# Mutational analysis of a minibinder against an HTH gntR-type protein

The target was an HTH gntR-type domain-containing protein from Actinomycetes.

Target sequence: MVKKTGQPAYLQIADDLRKQVHGGSLAPGSLLPSTAQLAEQYDASLSVVKMAVGILRNEGLLIGQQGKGVFVQDQEPSESEQLPAMDLVSEVMELRTAVQDLSERLARVESTLSERSDR

Starting binder sequence: SRRLERKARIIARKLRGLQRQYRDLERALQEYLEGDPGSEEGKRAARKVKRMAAKLRRDAERLRRELAALEEEVAEWVALQDFKERHGLPSN

Predicted structure:
Amino acid sequence: MVKKTGQPAYLQIADDLRKQVHGGSLAPGSLLPSTAQLAEQYDASLSVVKMAVGILRNEGLLIGQQGKGVFVQDQEPSESEQLPAMDLVSEVMELRTAVQDLSERLARVESTLSERSDR
Amino acid sequence: SRRLERKARIIARKLRGLQRQYRDLERALQEYLEGDPGSEEGKRAARKVKRMAAKLRRDAERLRRELAALEEEVAEWVALQDFKERHGLPSN
């Protein structure tokens, strides 16, 4: 279930799917529900689901098979070949926060100027 | 003051530019995540995200400093207005 605050939806969905893979609800070698089924399950857009699946593929937990769908990878420890997805996501999230902070600070300046000049 | 309002409008315009850069960056990240990270297209997409992020970071830090300077000017202006009000002085 996707929460509306804090973390973006695709990260929340990725976290939930990761827990299902590690917890065994999504068994090694099994077929992941389709993008459309996951979109309905999470009440999310197709794009958001694709991003979430993309993160898990970057982590090596899921593997796409052309024309067959997305499958849960057989669990093989692979610590050293981490792909850059989570570093990139983290950097983009930091920038989102930085831009949001600037927006909030400017709004406060504008409010102050308007209130003191509105006479 | 009208001078401070003008400075705020300039910063607002630059902020809208940063917001557009962020939306473009988010779209670039989406393209990377939806593709095959090991392909040449995927590698190119990752480099694009990195370049766009670096540019946005520099531009955002520059604007942060401009806004901080404006915030200081506004604080000084407010303090002066409060002082004039306490002492019955004209607010010009």

All structures and outcomes described here came from computational prediction, and none was measured.

## 1. L25K/E34A/L63H

The affinity of L25K/E34A/L63H was estimated to be close to that of the starting design, which remained the current lead. In the binder's first helix, K25 still lay against target V92 and also reached L95, presumably through its aliphatic stem. A34 gave up the contacts with target S47 and K50, and H63, in the second helix, left target L102. New bonds from binder Q19 and E85 to target S103 and R116, respectively, may have compensated.

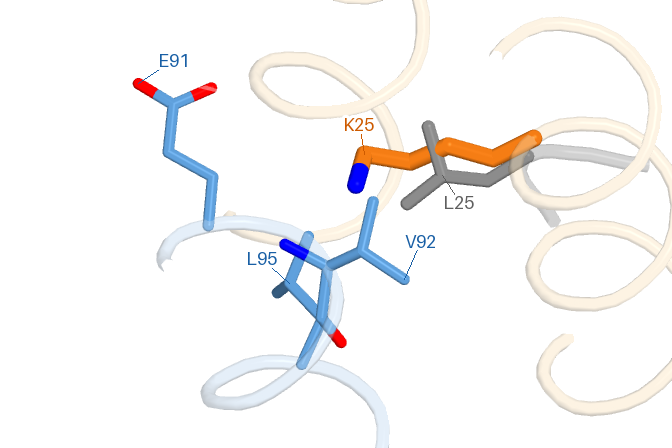
L25K beside target E91, V92 and L95, with the old side chain gray, the new one orange and target residues blue. Here and below, any dashes link polar atoms that lie close in one sampled model; the text goes by what most predictions agree on, which may be fewer bonds.

## 2. E34R

Introduced into the binder, E34R conserved the predicted affinity and was not retained. Arginine kept the hydrogen bond to target S47 and rested on target M51 instead of K50, suggesting that this position did not require a negative charge.

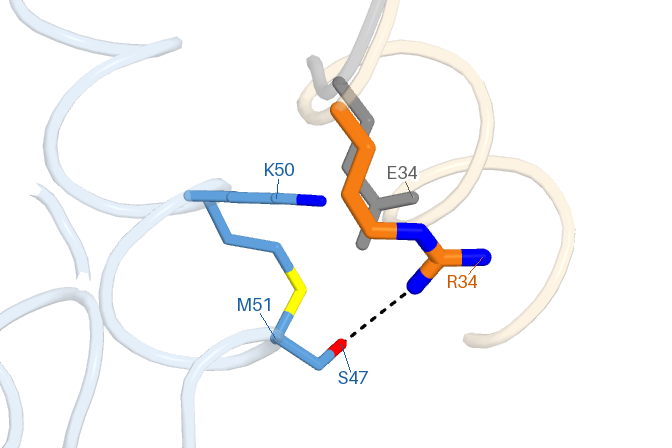
E34R with target S47, K50 and M51.

## 3. L33Q/L56Y/D82E

With L33Q/L56Y/D82E, the binder was expected to hold the target about as tightly as the current lead, which was kept. Q33 lost leucine's contacts with target M51 and I55, and nearby binder Q30 and Y32 lost hydrogen bonds. In the second helix, Y56 added a hydrogen bond to the target L95 backbone and contact with V99, while E82 preserved the salt bridge to target R116. Gains and losses apparently balanced.

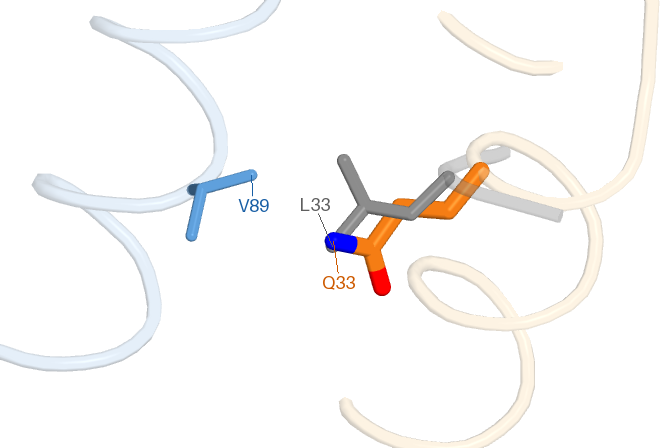
L33Q near target V89, with the old binder superimposed on the new pose.

## 4. E5S

Binding of the E5S variant was computed to be on par with that of the current lead, and E5 stayed. The shorter serine, early in the first helix, lost glutamate's hydrogen bond to target S117 and only grazed target L113, against which glutamate had rested. Those contacts seemed to contribute little.

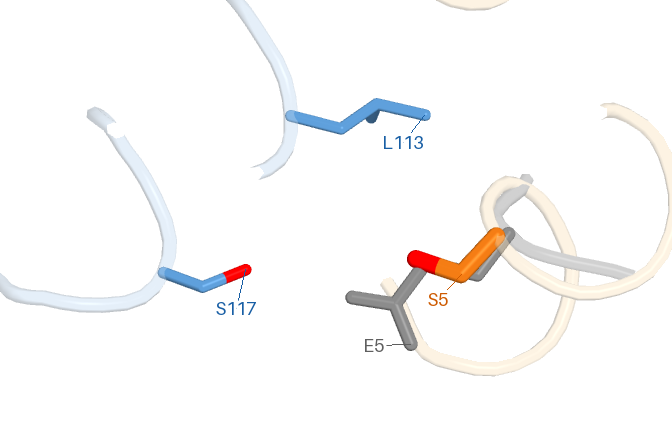
E5S with target L113 and S117.

## 5. P37Q

The affinity of P37Q was estimated to be higher, and this variant became the current lead. In the loop between the binder's helices, proline had rested on target N58 and L83. Glutamine hydrogen-bonded to target N58 and the G54 backbone, although binder Y32 lost its own bond to N58. The amide probably anchored the loop through bonds that proline's side chain cannot form.

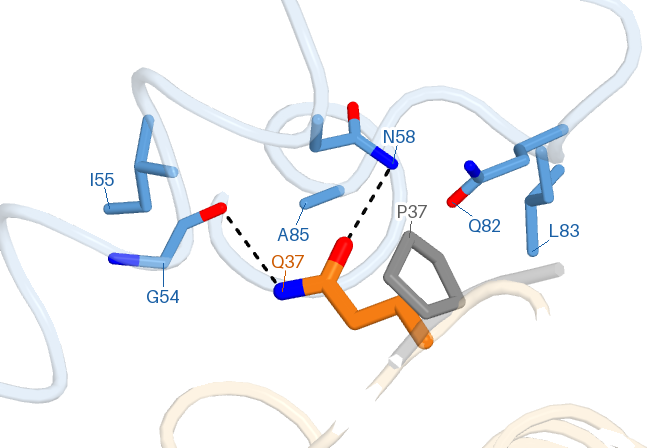
P37Q with target G54, N58, L83 and their neighbours.

## 6. K50R

Introducing K50R into the second helix compromised the predicted affinity. Binder K50 had touched target L83 and L88, whereas arginine touched only L88. Since the charge was unchanged, a poorer fit of the broad guanidinium group was a plausible cause.

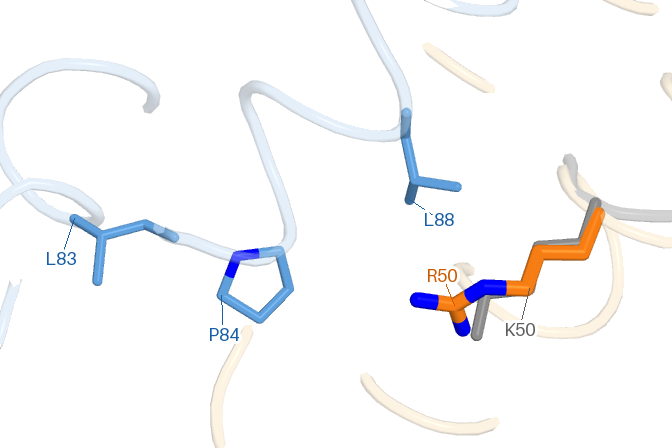
K50R with target L83, P84 and L88.

## 7. K48R

Once K48R was made, the modelled grip on the target was about the same, and the current lead stood. Neither residue at this second-helix position made a lasting contact with the target, which probably explained the tolerance.

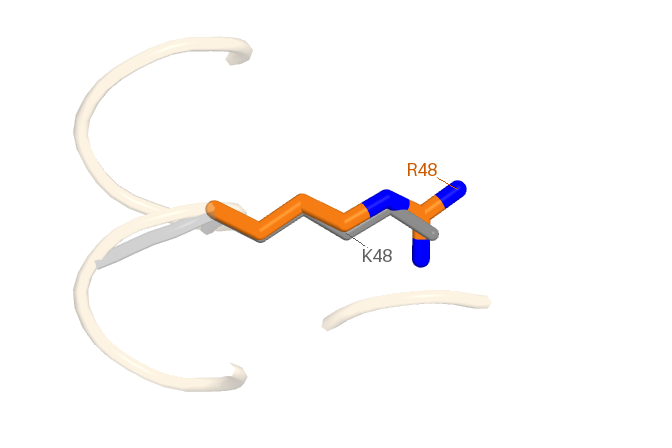
K48R, with no target residue close enough to be drawn.

## 8. Q30A

For Q30A, binding was predicted to be weaker than that of the current lead. Alanine, in the first helix, still touched target M51 but could not hydrogen-bond to S47. Either the missing bond or the smaller side chain could have been responsible.

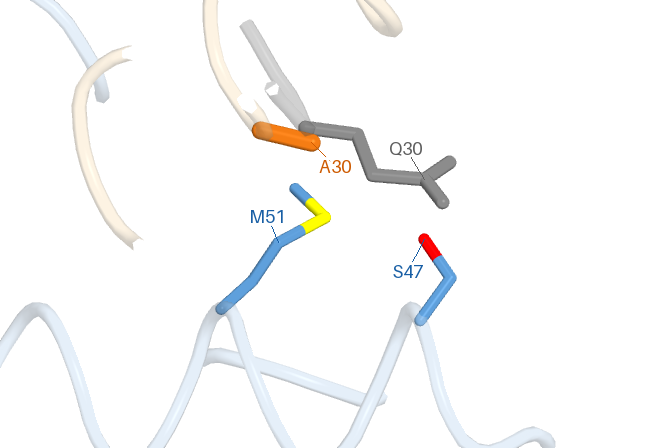
Q30A with target S47 and M51.

## 9. Q30Y

The estimated affinity of Q30Y was close to that of the current lead, which kept Q30. Like alanine, tyrosine retained target M51 and lost the bond to S47. That bond therefore appeared dispensable when a larger side chain filled the site.

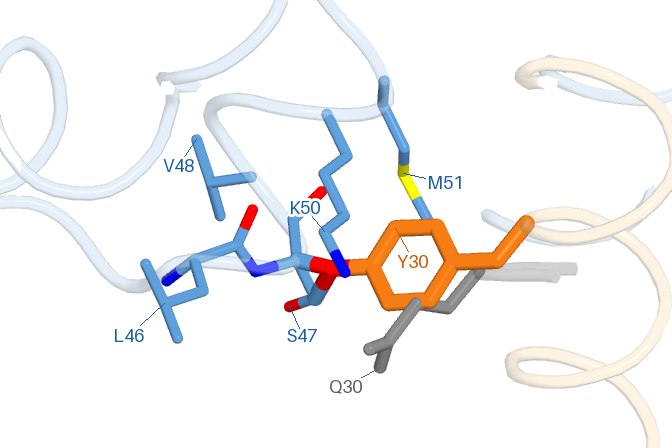
Q30Y with target S47, M51 and their neighbours.

## 10. Q37E

Placed in the loop, Q37E lowered the predicted affinity. Glutamate lost the hydrogen bonds to target G54 and N58 and found no stable partner, plausibly because a carboxylate cannot donate a hydrogen bond as an amide does. Binder Y22 and E26 gained bonds to target Y10, but binder Y32, E34 and A53 lost packing contacts.

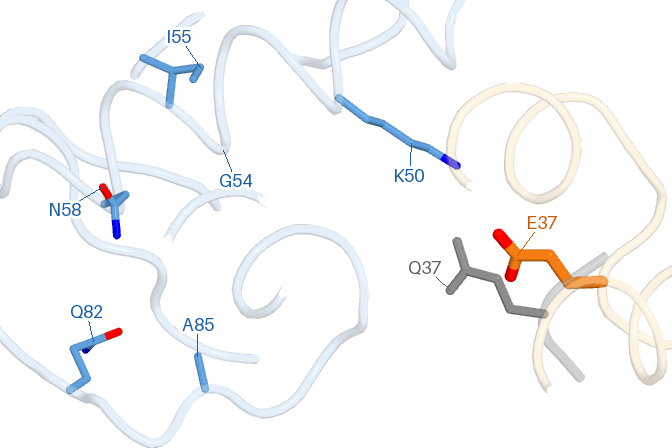
Q37E with target G54, I55, N58 and their neighbours.

## 11. E34D

With E34D, the binder was expected to hold on about as tightly as the current lead, and the mutation was set aside. The shorter aspartate left target S47 and K50, while its backbone hydrogen-bonded to target R57. As with E34R, the position seemed able to exchange partners at little cost.

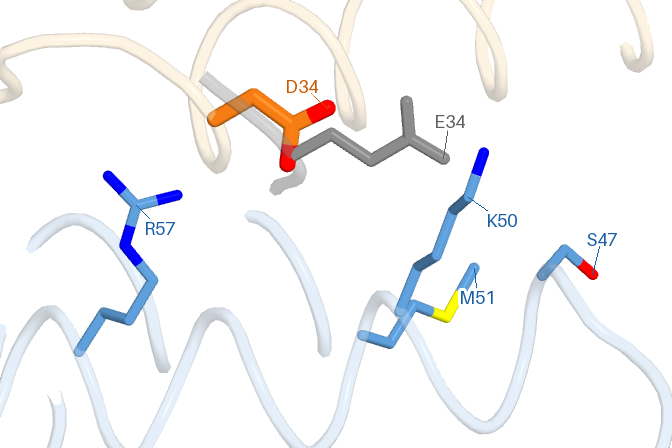
E34D with target S47, K50, M51 and R57.

## 12. L25I/L33F/L67V

Computed binding of L25I/L33F/L67V was on par with that of the current lead, which was unchanged. I25 kept target V92, F33 exchanged target Y10 and I55 for A85, and the smaller V67, in the second helix, lost target L106. Binder Q37 also lost its hydrogen bonds, while binder L56 gained target V99. The contacts did not clearly explain why these losses were tolerated.

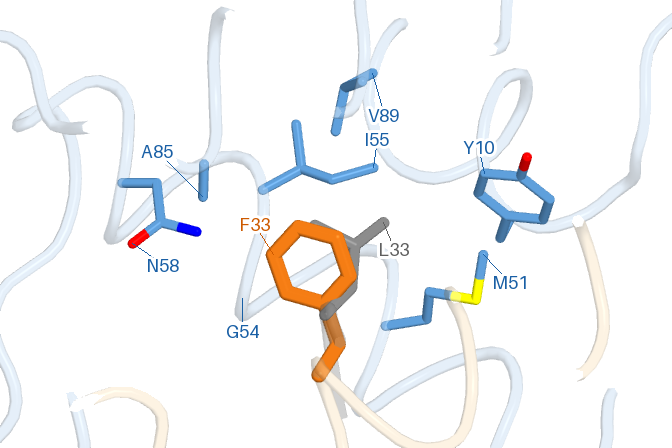
L33F among target residues including Y10, M51, I55, A85 and V89.

## 13. E5Q/A12I/E71K

The affinity of E5Q/A12I/E71K was estimated to exceed that of the current lead, and all three mutations were carried forward alongside P37Q. Q5 kept the hydrogen bond to target S117 but no longer lay against L113. In the first helix, I12 settled against target L106 and E110, which alanine had scarcely reached. In the second, K71 traded a salt bridge with target R105 for contact with V109.

Elsewhere, binder E34 and V78 gained contacts, while binder L63 and L67 left target L102. Added nonpolar packing may have outweighed the losses, but no single mutation could be credited.

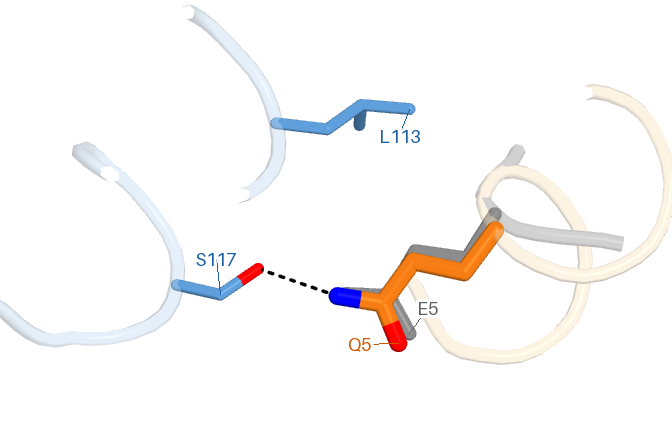
E5Q with target L113 and S117.

## 14. L56F

Introduced into the new lead, L56F left the predicted affinity about the same and was not adopted. The ring kept target L95 and extended to V99, and binder Y22 gained a hydrogen bond to the target V92 backbone. Leucine apparently covered this hydrophobic patch well enough already.

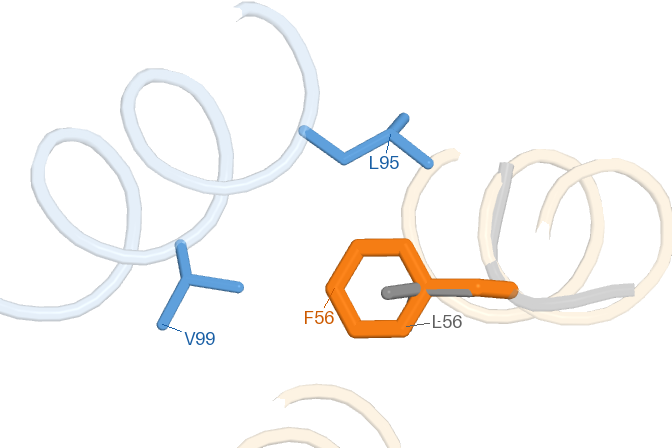
L56F with target L95 and V99.

## 15. R57G/K71R/E85K

After R57G/K71R/E85K, all in the second helix, the modelled grip resembled that of the current lead, which was retained. G57 lost the salt bridges to target E91 and E94, and K85 lost the one to target R119. R71 kept target V109 but brought its positive charge near target R105. These seemingly unfavourable changes did not account for the neutral outcome.

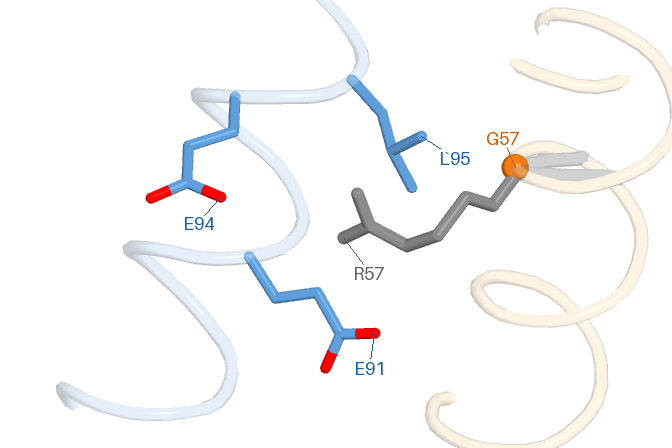
R57G with target E91, E94 and L95.

## 16. R57Y

Binding of R57Y was predicted to be weaker than that of the current lead. Tyrosine stayed against target L95 but lost the salt bridges to E91 and E94, and binder V49 lost contact with target L88. Because the glycine-containing variant had tolerated losing the same bridges, poor accommodation of the ring may have mattered more than charge alone.

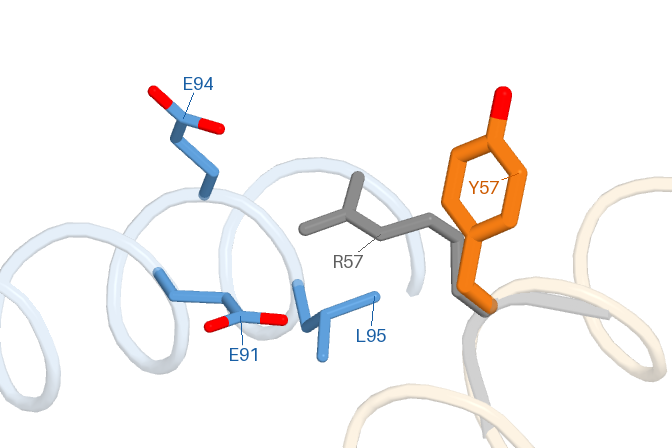
R57Y with target E91, E94 and L95.

## 17. W77T

The affinity of W77T was estimated to be near that of the current lead, which kept W77. Tryptophan, late in the second helix, had covered target L113 and R116, whereas threonine made no persistent contact. Despite its size, the ring seemed to add little, perhaps because binder V74 and V78 also covered that region.

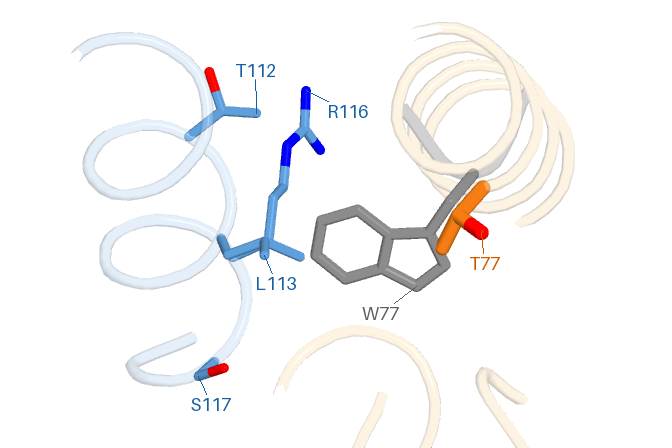
W77T with target T112, L113, R116 and S117.

## 18. L33I/V49G/V78A

Together, L33I/V49G/V78A severely compromised the predicted affinity. I33 lost target I55 and V89 and instead met S47, while binder E34 lost its contacts with target S47 and M51. In the second helix, G49 hardly reached target L88, although A78 still touched target R116. Lost hydrophobic packing and helix destabilisation by glycine were both plausible causes, but the mutations were not tested separately.

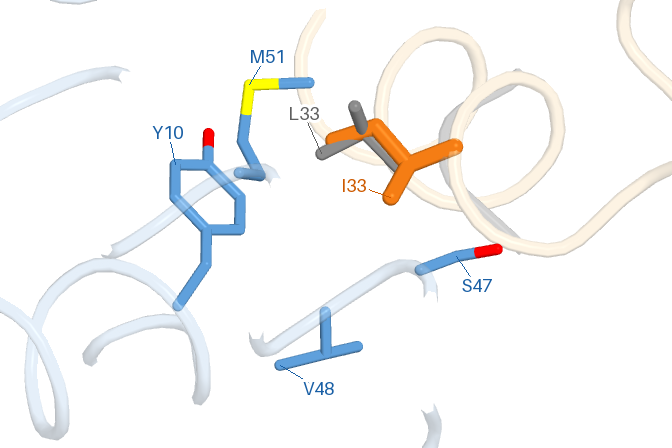
L33I with target Y10, S47, V48 and M51, with the old binder superimposed on the new pose.

## 19. Y32V

Once Y32V was made, the binder was expected to hold the target more loosely than the current lead. Near the end of the first helix, tyrosine had lain against target A85 and L88, which valine was probably too short to reach. Binder L33 and E34 also lost contacts, and binder Q37 lost its bond to target G54, suggesting that the ring helped seat this whole region.

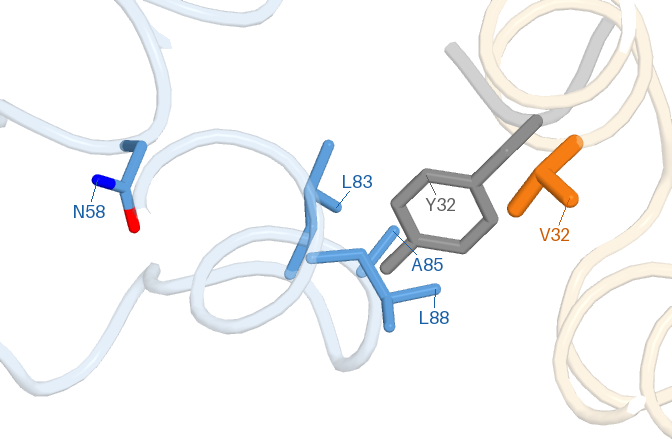
Y32V with target N58, L83, A85 and L88.

## The final design and the target's preferences

The best design was E5Q/A12I/P37Q/E71K, from trial 13. Its predicted binding was far better than that of the starting design, and its interface was modelled with confidence.

Final binder sequence: SRRLQRKARIIIRKLRGLQRQYRDLERALQEYLEGDQGSEEGKRAARKVKRMAAKLRRDAERLRRELAALKEEVAEWVALQDFKERHGLPSN

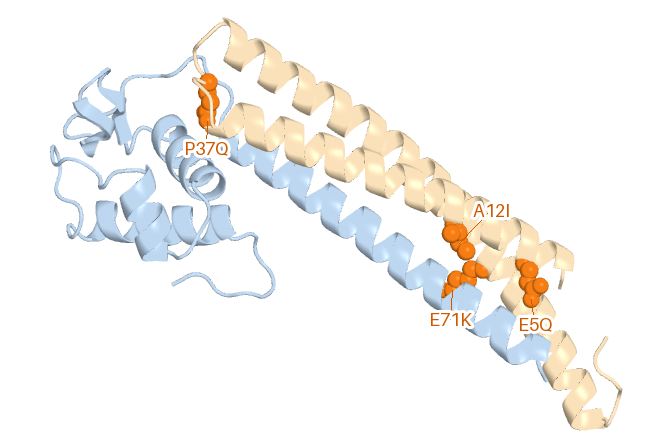
The final complex, with the target pale blue, the binder pale orange and side chains that differ from the start as orange spheres.

The predictions favoured a largely hydrophobic face along the target's helical stretch from A85 to L113, supplied by binder residues including L15, Y22, L29, L56, L67 and V74. The clearest preferences lay around the binder's loop: an amide at position 37 for target G54 and N58, a large ring at 32 for target A85 and L88, lysine at 50, and a substantial side chain such as glutamine or tyrosine at 30. Binder Q5, I12 and K71 were favoured as a set, while positions 34, 48, 56 and 77 tolerated the substitutions tried.

The predictions argued against a carboxylate at binder position 37, small residues at 30 or 32, arginine at 50, tyrosine at 57 and, most strongly, the combination L33I/V49G/V78A.